# Design review: an antibody Fv against Caenorhabditis briggsae CBG26759

The starting design was an antibody Fv that sat across a helical face of the Caenorhabditis briggsae protein CBG26759 and reached onto neighbouring strands and loops. All structures and binding outcomes here were computed rather than measured.

Target sequence: MRPWFLLLLFIVAFSIANAQNEEYRKMTMWIIERQLFWLKVAIKENNYPQIVRLFNFKGAENVTGVIEEYKNVEFHVKTLEFRSTIRKNLIEGYLNTVNLLTKERRQYAVFLQRSAKSTTDWQIWMRLMSGPLDRTTPSPKI

Starting design: VH: EVQLVESGGGLVQPGGSLRLSCAASGFTIEKYAIHWVRQAPGKGLEWVAAIGNAFGSTYYADSVKGRFTISADTSKNTAYLQMNSLRAEDTAVYYCSREKPHGHFGVWGQGTLVTVSS VL: DIQMTQSPSSLSASVGDRVTITCRASQDIYKSLAWYQQKPGKAPKLLIYSASKLQSGVPSRFSGSRSGTDFTLTISSLQPEDFATYYCQQSSYYPPTFGQGTKVEIK

Predicted starting complex, target first:
């Protein structure tokens, strides 16, 4: 009886862990996709105040820079294995993009942080991981 | 002036199909997320489905996943809910609504009644 | 799914009364909570969003507050048009979920 009971407890614990991982993935996808959707709407409308609410600027609020970077970009949210810490007010993920004019493809690490300043309760920033580099122009920082 | 108008409700037998329409005026649905929310007679509100992601993403409650399909035709400024394999528990008034960035619903239609009965 | 538990399920009150309705989330939803009013045969109407922000056109006798996972809707002086059913709703996490409702009736 005891060996069978321990095996049953292990099977139940494993099933619970798998369900929790799936739930985090659904929650993360929902949050990232909604954030990107509202960011794209704000960009299309040149809604500077809304972009400031949705985007996490690490310094000066370069709203024009955000618009120029993403206005012609199609977002492809990819939820591979990712380090979701949704319970710690931080979501990390990966995003592929296609520039609709140039056909340039890029990959970003994306970071969503919970913020009282935001209309969605999140602010997003993205860090380029791969894609073309302009070797004659320094990459922008900040 | 912003309006949502549902249509297409009616009486249908279990296992049947029905397509609901949500016609928008005063705004373009392409710029918003459209949701379906239902209310069974004498019961509370239940979220059903959403569309409005520029990526073509759609979302469904577990209770309708695989049976219902949400779609939109931006040229007609209309969202749709195709309901297949209907069950008695799908009997409800179906509302469409418009989401704002805070994730809550500021604009609702008047609702359309779906009755699934033998 | 995040459960939203409203309390009470119903209440009776007189015009002029202060009415308090509570909503508890099963886990942290930050401030992503709305309150809706629904009258019989009508669609829900948004009253409060982001826990405490008053929707345009809603009378100032309505207010919302948050303490952790506990959210409160208060009507400071109940009016005849306020007899209705009230719902809370969270939007932090998929799927969006509603409380079961609180019916406010004439005493």
């Amino acid at each position: 009886m005891r060996p069978w009971f321990l095996l049953l407890l292990f099977i139940v614990a494993f099933s619970i862990a798998n369900a929790q991982n799936e739930e985090y993935r659904k929650m993360t996808m929902w949050i990232i996709e909604r954030q990107l959707f509202w960011l794209k709407v704000a960009i299309k409308e040149n809604n500077y105040p809304q972009i400031v609410r949705l985007f996490n600027f690490k310094g000066a609020e370069n709203v024009t820079g955000v618009i120029e970077e993403y206005k012609n970009v199609e977002f492809h949210v990819k939820t591979l294995e990712f380090r979701s810490t949704i319970r710690k007010n931080l979501i990390e993920g990966y995003l592929n993009t296609v520039n609709l004019l140039t056909k340039e493809r890029r990959q970003y690490a994306v970071f969503l942080q919970r913020s009282a300043k935001s209309t969605t309760d999140w602010q997003i920033w993205m860090r380029l991981m791969s894609g073309p580099l302009d070797r004659t122009t320094p990459s922008p920082k900040i | 002036e912003v309006q949502l108008v549902e249509s297409g409700g009616g009486l249908v037998q279990p296992g049947g199909s029905l397509r609901l329409s949500c016609a928008a005026s005063g705004f373009t649905i392409e710029k918003y997320a459209i949701h379906w929310v239902r209310q069974a007679p004498g019961k509370g509100l239940e979220w059903v489905a959403a569309i409005g992601n520029a990526f073509g993403s759609t979302y469904y409650a577990d209770s309708v996943k695989g049976r219902f399909t949400i779609s939109a035709d931006t040229s007609k400024n209309t969202a749709y809910l195709q309901m297949n394999s209907l069950r008695a528990e799908d009997t409800a008034v179906y509302y469409c609504s418009r989401e704002k960035p805070h994730g809550h619903f500021g604009v609702w239609g008047q609702g359309t009644l779906v009755t699934v009965s033998s | 799914d995040i459960q939203m538990t409203q309390s009470p399920s119903s209440l009776s009150a007189s015009v002029g009364d202060r009415v308090t309705i509570t909503c508890r989330a099963s886990q942290d939803i930050y401030k992503s909570l709305a309150w809706y009013q629904q009258k019989p045969g009508k669609a829900p109407k948004l009253l409060i969003y982001s826990a405490s922000k008053l929707q345009s056109g809603v009378p100032s006798r309505f207010s919302g507050s948050r303490s952790g996972t506990d959210f409160t809707l208060t009507i400071s002086s109940l009016q005849p048009e306020d007899f209705a059913t009230y719902y809370c709703q969270q939007s932090s996490y998929y799927p969006p979920t509603f409380g079961q409702g609180t019916k406010v009736e004439i005493k």

Numbering is sequential along each chain, not by an antibody scheme. Binder residues are labelled heavy or light, and all others belong to the target.

Heavy Trp47 and Tyr59, with light Tyr94 and Pro96, surrounded target Trp30. Heavy Phe55 lay against target Leu36 and Phe75, while heavy Glu99 formed a salt bridge with target Arg34 and rested on Trp38. Light CDR-L1 met the target around Arg114 and Asp121.

## 1. Heavy Tyr59 to Asp

Heavy Tyr59, in CDR-H2, lay against target Trp30 and Glu33 and hydrogen-bonded to the latter. Given Asp instead, the design was predicted to leave the running best as much the better binder.

The variant could not be placed on the target with confidence, so its contacts were unknown. Asp probably failed both by removing a ring from Trp30 and by bringing negative charge toward Glu33. Heavy Tyr59 stayed.

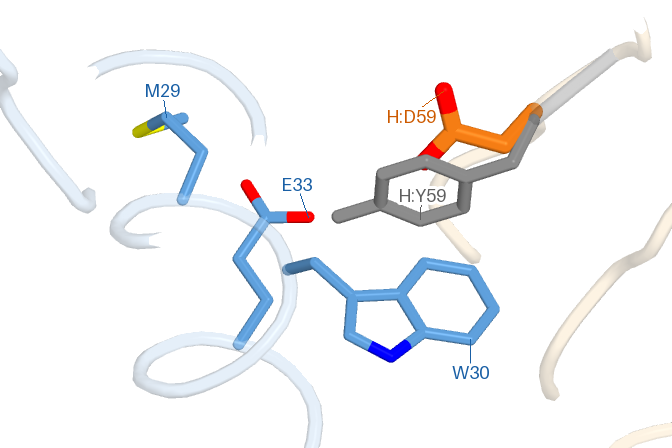
Heavy Tyr59 to Asp, laid onto the earlier design's pose, with the old side chain gray, the new one orange and target Met29, Trp30 and Glu33 blue. These views use one predicted model apiece and draw its polar contacts as dashes; the text counts only contacts that most of the models share.

## 2. Heavy Gly52 to Ile and heavy Gly103 to Leu

Heavy Gly52, in CDR-H2, only grazed target Phe37, and heavy Gly103, in CDR-H3, did the same to target Arg34. With both substitutions in place, predicted binding rose.

Heavy Ile52 packed against target Glu33 and Phe37, and heavy Leu103 against Trp30 and Arg34. Heavy Phe55 and Tyr59 also extended their contacts. The hydrophobic side chains probably filled space that glycine had left empty, though their shares could not be separated. This became the running best.

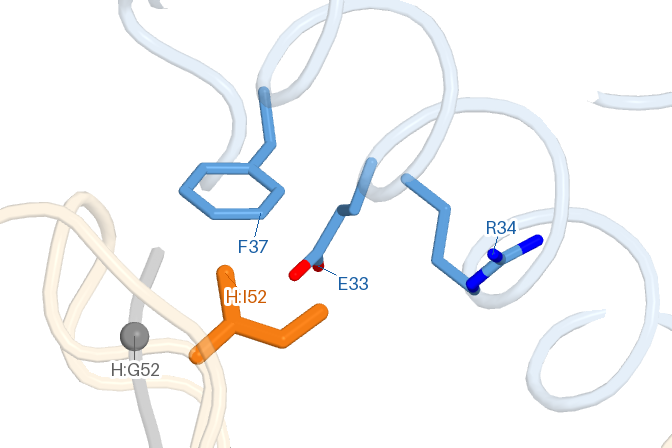
Heavy Gly52 to Ile, with target Glu33, Arg34 and Phe37.

## 3. Heavy Lys31 to Arg and light Ser92 to Gly

Heavy Lys31, in CDR-H1, rested against target Lys44, and light Ser92, in CDR-L3, hydrogen-bonded to target Arg114. The bottom line on this pair was improved predicted binding.

Heavy Arg31 merely brushed target Phe37 and Val41, and light Gly92 had only faint contact with Trp30, Ile31 and Arg34. These contacts did not explain the gain, although glycine may have let its loop settle more comfortably. Both substitutions were carried forward.

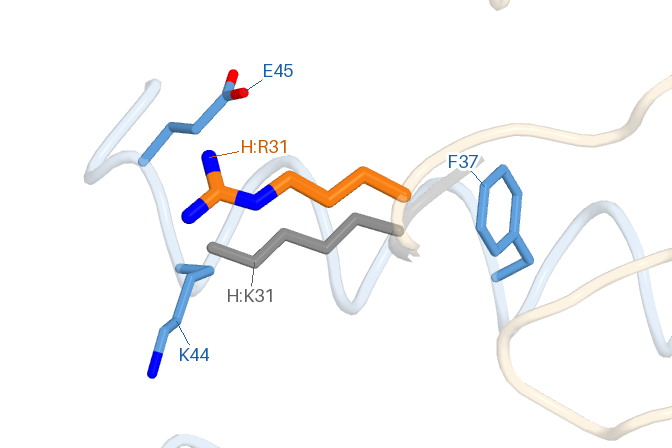
Heavy Lys31 to Arg, with target Phe37, Lys44 and Glu45.

## 4. Heavy Ala50 to Thr and heavy Ser57 to Thr

In CDR-H2, heavy Ala50 touched target Trp30 and heavy Ser57 hydrogen-bonded to target Glu33. The binder with both threonines was predicted to roughly match the running best.

Both interactions survived, and heavy Thr57 added packing against target Glu33 and Lys78. However, heavy His35 and Trp47 lost contact with Trp30, and heavy Tyr59 lost a hydrogen bond to the target Met29 backbone. Gains and losses may have cancelled, and neither substitution was kept.

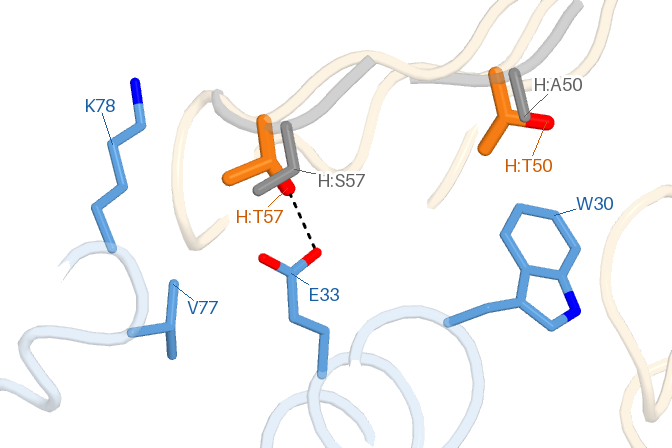
Heavy Ser57 to Thr and heavy Ala50 to Thr, with target Trp30, Glu33, Val77 and Lys78.

## 5. Heavy Tyr59 to Ile and light Asp28 to Ile

Heavy Tyr59 now lay against target Lys26 and Trp30, hydrogen-bonding to Glu33 and the Met29 backbone. Light Asp28, in CDR-L1, formed a salt bridge with target Arg114. If both became Ile, the prediction went, the running best would remain by far the better binder.

The pose shifted. Heavy Ile59 touched target Met27 and Trp30 but could not supply the hydrogen bonds, and light Ile28 found no stable partner. Together with design 1, this suggested that heavy position 59 needed tyrosine's combination of ring and hydroxyl, although the light substitution may have contributed. Both were discarded.

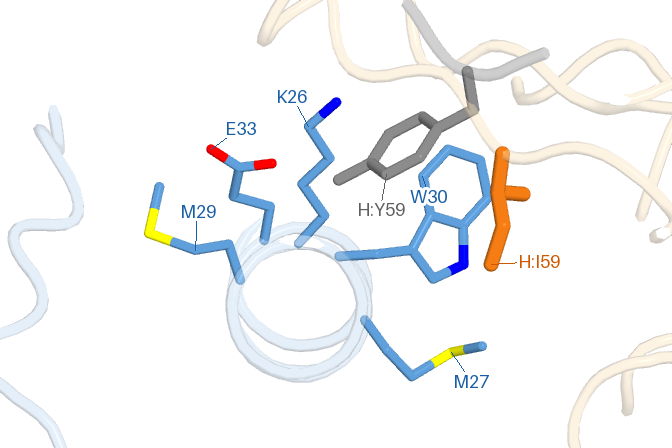
Heavy Tyr59 to Ile, with target Lys26, Met27, Met29, Trp30 and Glu33.

## 6. Heavy Ala33 to Ile

Heavy Ala33, in CDR-H1, scarcely reached target Phe37. With Ile in its place, computed binding increased.

Heavy Ile33 packed against target Arg34, Phe37 and Trp38, which lie together on one side of the helix. Heavy Arg31 also gained a salt bridge to target Glu45, and the heavy Gly56 backbone a hydrogen bond to Lys78. The gain belonged to this substitution alone, most likely because a larger hydrophobic group filled a gap beside the aromatic rings. It became the running best.

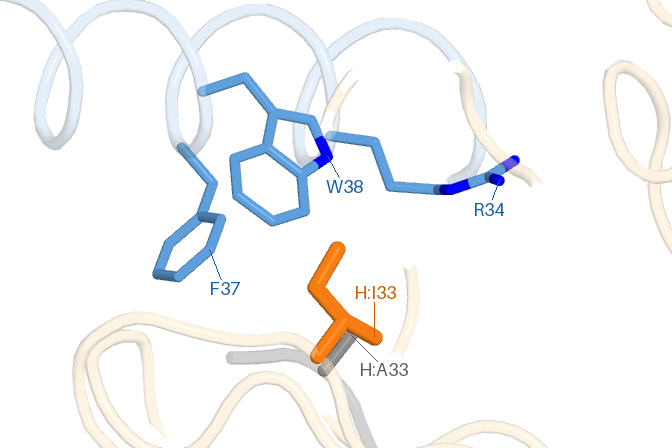
Heavy Ala33 to Ile, with target Arg34, Phe37 and Trp38.

## 7. Light Asp28 to Glu and light Lys31 to Asp

Light Asp28 paired with target Arg114, while light Lys31, also in CDR-L1, was by now only skimming target Ala116 and Asp121. The net result was essentially unaffected binding in the prediction.

Light Glu28 held no lasting contact, and light Asp31 put a like charge near target Asp121. Light Tyr30 traded its contacts with target Ser115 and Ala116 for a hydrogen bond to Arg114. This edge seemed able to rearrange at little cost. The running best was unchanged.

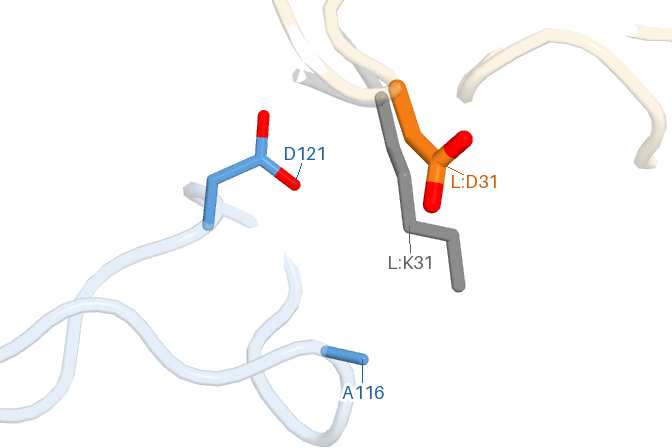
Light Lys31 to Asp, with target Ala116 and Asp121.

## 8. Heavy Ile52 to Gln and light Gly92 to Arg

Heavy Ile52 sat against target Glu33 and Phe37, and light Gly92 lay just within reach of Trp30, Ile31 and Arg34. The binder with these substitutions was predicted to underperform the running best by a wide margin.

Heavy Gln52 retained only the Phe37 contact. Light Arg92 formed a salt bridge with target Asp121 but pressed against the like-charged Arg114, and heavy His35 and Ala50 came away from Trp30. Poorer hydrophobic packing, crowding or charge repulsion could each have been responsible. Neither substitution was kept.

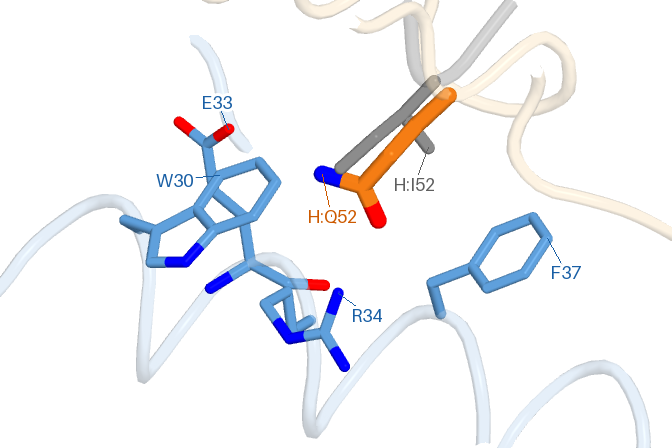
Heavy Ile52 to Gln, with target Trp30, Glu33, Arg34 and Phe37.

## 9. Heavy Ile33 to Leu

Heavy Ile33 was nestled against target Arg34, Phe37 and Trp38. With Leu there, the running best was predicted to be about matched as a binder.

Heavy Leu33 touched the same residues, suggesting that hydrophobic bulk mattered more than where the side chain branched. Heavy Ile33 was retained.

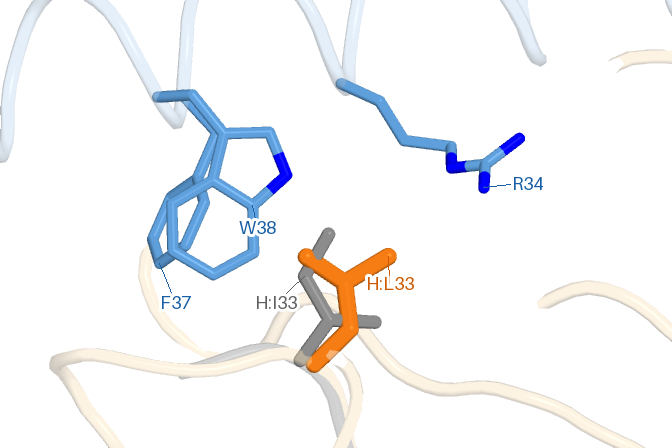
Heavy Ile33 to Leu, with target Arg34, Phe37 and Trp38.

## 10. Heavy Ile52 to Ser and light Tyr94 to Met

Heavy Ile52 contacted target Glu33 and Phe37, while light Tyr94, in CDR-L3, spanned target Lys26, Met27 and Trp30. With both substitutions in place, predicted binding fell.

Heavy Ser52 kept only Phe37, and light Met94 only Trp30. Heavy His35 and Ala50 again lost Trp30, and new contacts elsewhere apparently did not compensate. Reduced coverage of the helix was the likely cause, though it could not be assigned to either position. Both were dropped.

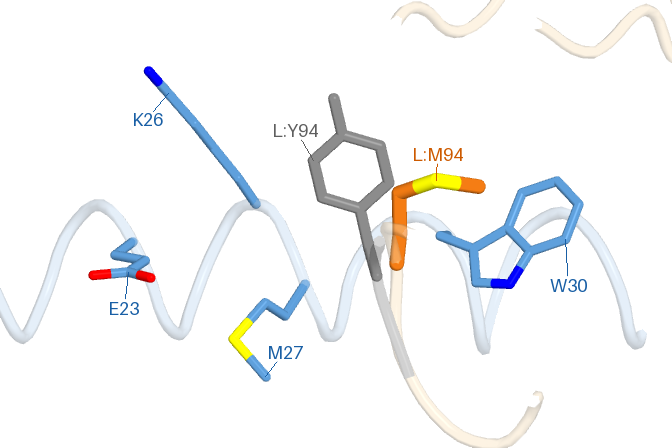
Light Tyr94 to Met, with target Glu23, Lys26, Met27 and Trp30.

## 11. Heavy Pro101 to His

Heavy Pro101, in CDR-H3, leaned on target Trp38. The bottom line on His was little change in predicted binding.

Heavy His101 kept that contact, reached target Gln50 and Thr119, and hydrogen-bonded to Thr119. Its neighbour, heavy His102, lost its packing on Thr119, so the loop may simply have exchanged one interaction for another. Heavy Pro101 stayed.

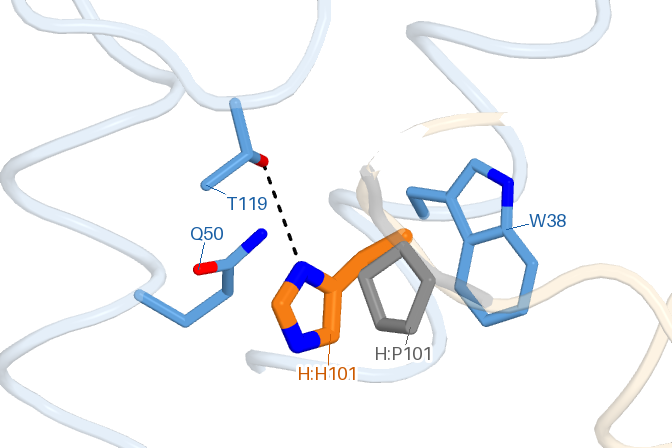
Heavy Pro101 to His, with target Trp38, Gln50 and Thr119.

## 12. Heavy Arg31 to Ser

Heavy Arg31 formed a salt bridge with target Glu45 while lying against the like-charged Lys44. The binder with Ser was predicted to perform about as well as the running best.

Heavy Ser31 only grazed target Phe37, Trp38, Val41 and Lys44. Attraction and repulsion may have disappeared together. This hinted that light Gly92 had mattered more in design 3, though it was never tested alone. Heavy Arg31 remained.

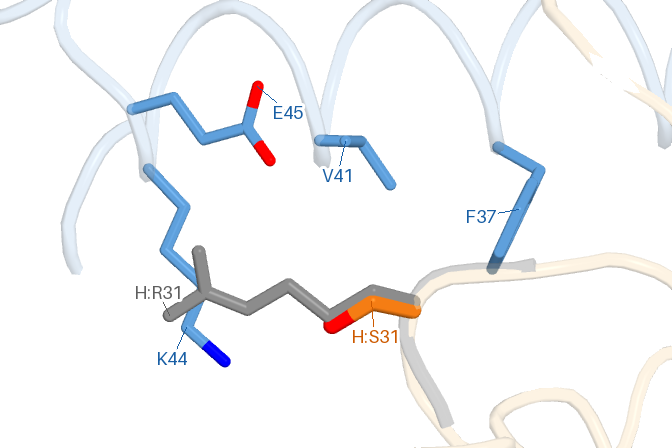
Heavy Arg31 to Ser, with target Phe37, Val41, Lys44 and Glu45.

## 13. Heavy Leu103 to Ile and light Ile29 to Gln

Heavy Leu103 by now rested on target Thr120, and light Ile29, in CDR-L1, had marginal contact with target Asp121. Changing both gave a design expected to be roughly the equal of the running best.

Each replacement kept its predecessor's contact. Heavy Glu99 lost a hydrogen bond to target Trp38, and light Asp28 its salt bridge to Arg114, suggesting that neither bond was essential. The substitutions were not adopted.

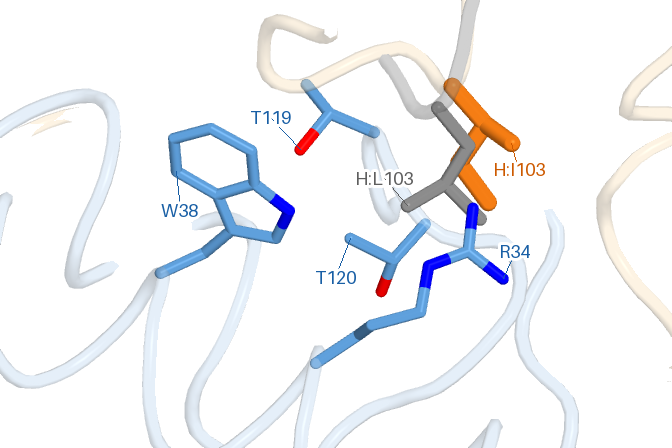
Heavy Leu103 to Ile, with target Arg34, Trp38, Thr119 and Thr120.

## 14. Heavy Leu103 to Ala

Heavy Leu103 still lay against target Thr120. With the smaller Ala in place, modelled binding stayed about level.

Heavy Ala103 just brushed target Arg34, and the hydrogen bond from heavy Glu99 to Trp38 disappeared again. Bulk here appeared dispensable, which pointed toward heavy Ile52 as the larger contributor in design 2 without proving it. Heavy Leu103 was retained.

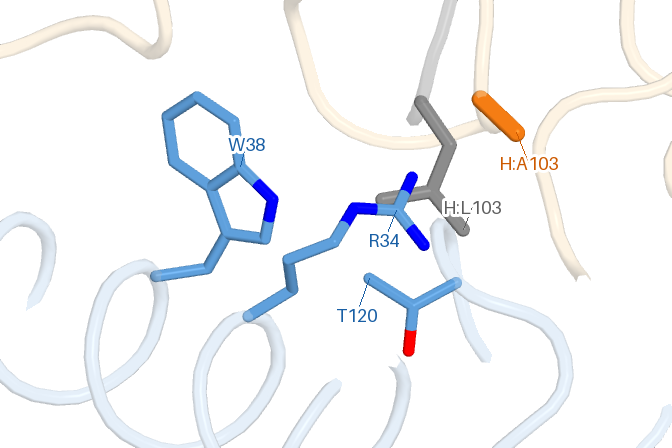
Heavy Leu103 to Ala, with target Arg34, Trp38 and Thr120.

## The overall best design

Design 6 was the overall best, carrying heavy Arg31, Ile33, Ile52 and Leu103 with light Gly92. It was predicted to bind far better than the starting design, and its interface was modelled with confidence.

Final design: VH: EVQLVESGGGLVQPGGSLRLSCAASGFTIERYIIHWVRQAPGKGLEWVAAIINAFGSTYYADSVKGRFTISADTSKNTAYLQMNSLRAEDTAVYYCSREKPHLHFGVWGQGTLVTVSS VL: DIQMTQSPSSLSASVGDRVTITCRASQDIYKSLAWYQQKPGKAPKLLIYSASKLQSGVPSRFSGSRSGTDFTLTISSLQPEDFATYYCQQSGYYPPTFGQGTKVEIK

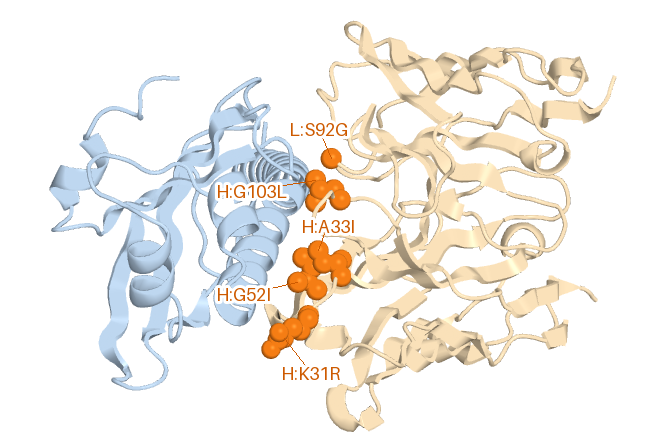
The final complex, with the target pale blue, the binder pale orange and the side chains that differ from the start as orange spheres.

## What this target wants from a binder

The predictions favored close coverage of the target helix at Trp30, Glu33, Arg34, Phe37 and Trp38. The clearest preferences were Tyr at heavy 59, offering a ring to Trp30 and a hydroxyl to Glu33, and Ile or Leu at heavy 33 against the aromatic residues. Paired substitutions also supported Ile at heavy 52, Gly at light 92 and Tyr at light 94. Heavy Phe55 and the salt bridge from heavy Glu99 to target Arg34 belonged to the final interface but were never varied.

Heavy 31, 101 and 103 tolerated the alternatives tried, as did the CDR-L1 edge in designs 7 and 13, and extra contacts did not reliably improve predicted binding. The predictions argued most firmly against an acid at heavy 59. With less certainty, they disfavored a purely aliphatic residue there, polar residues at heavy 52, loss of the ring at light 94, and a bulky positive residue at light 92 beside target Arg114.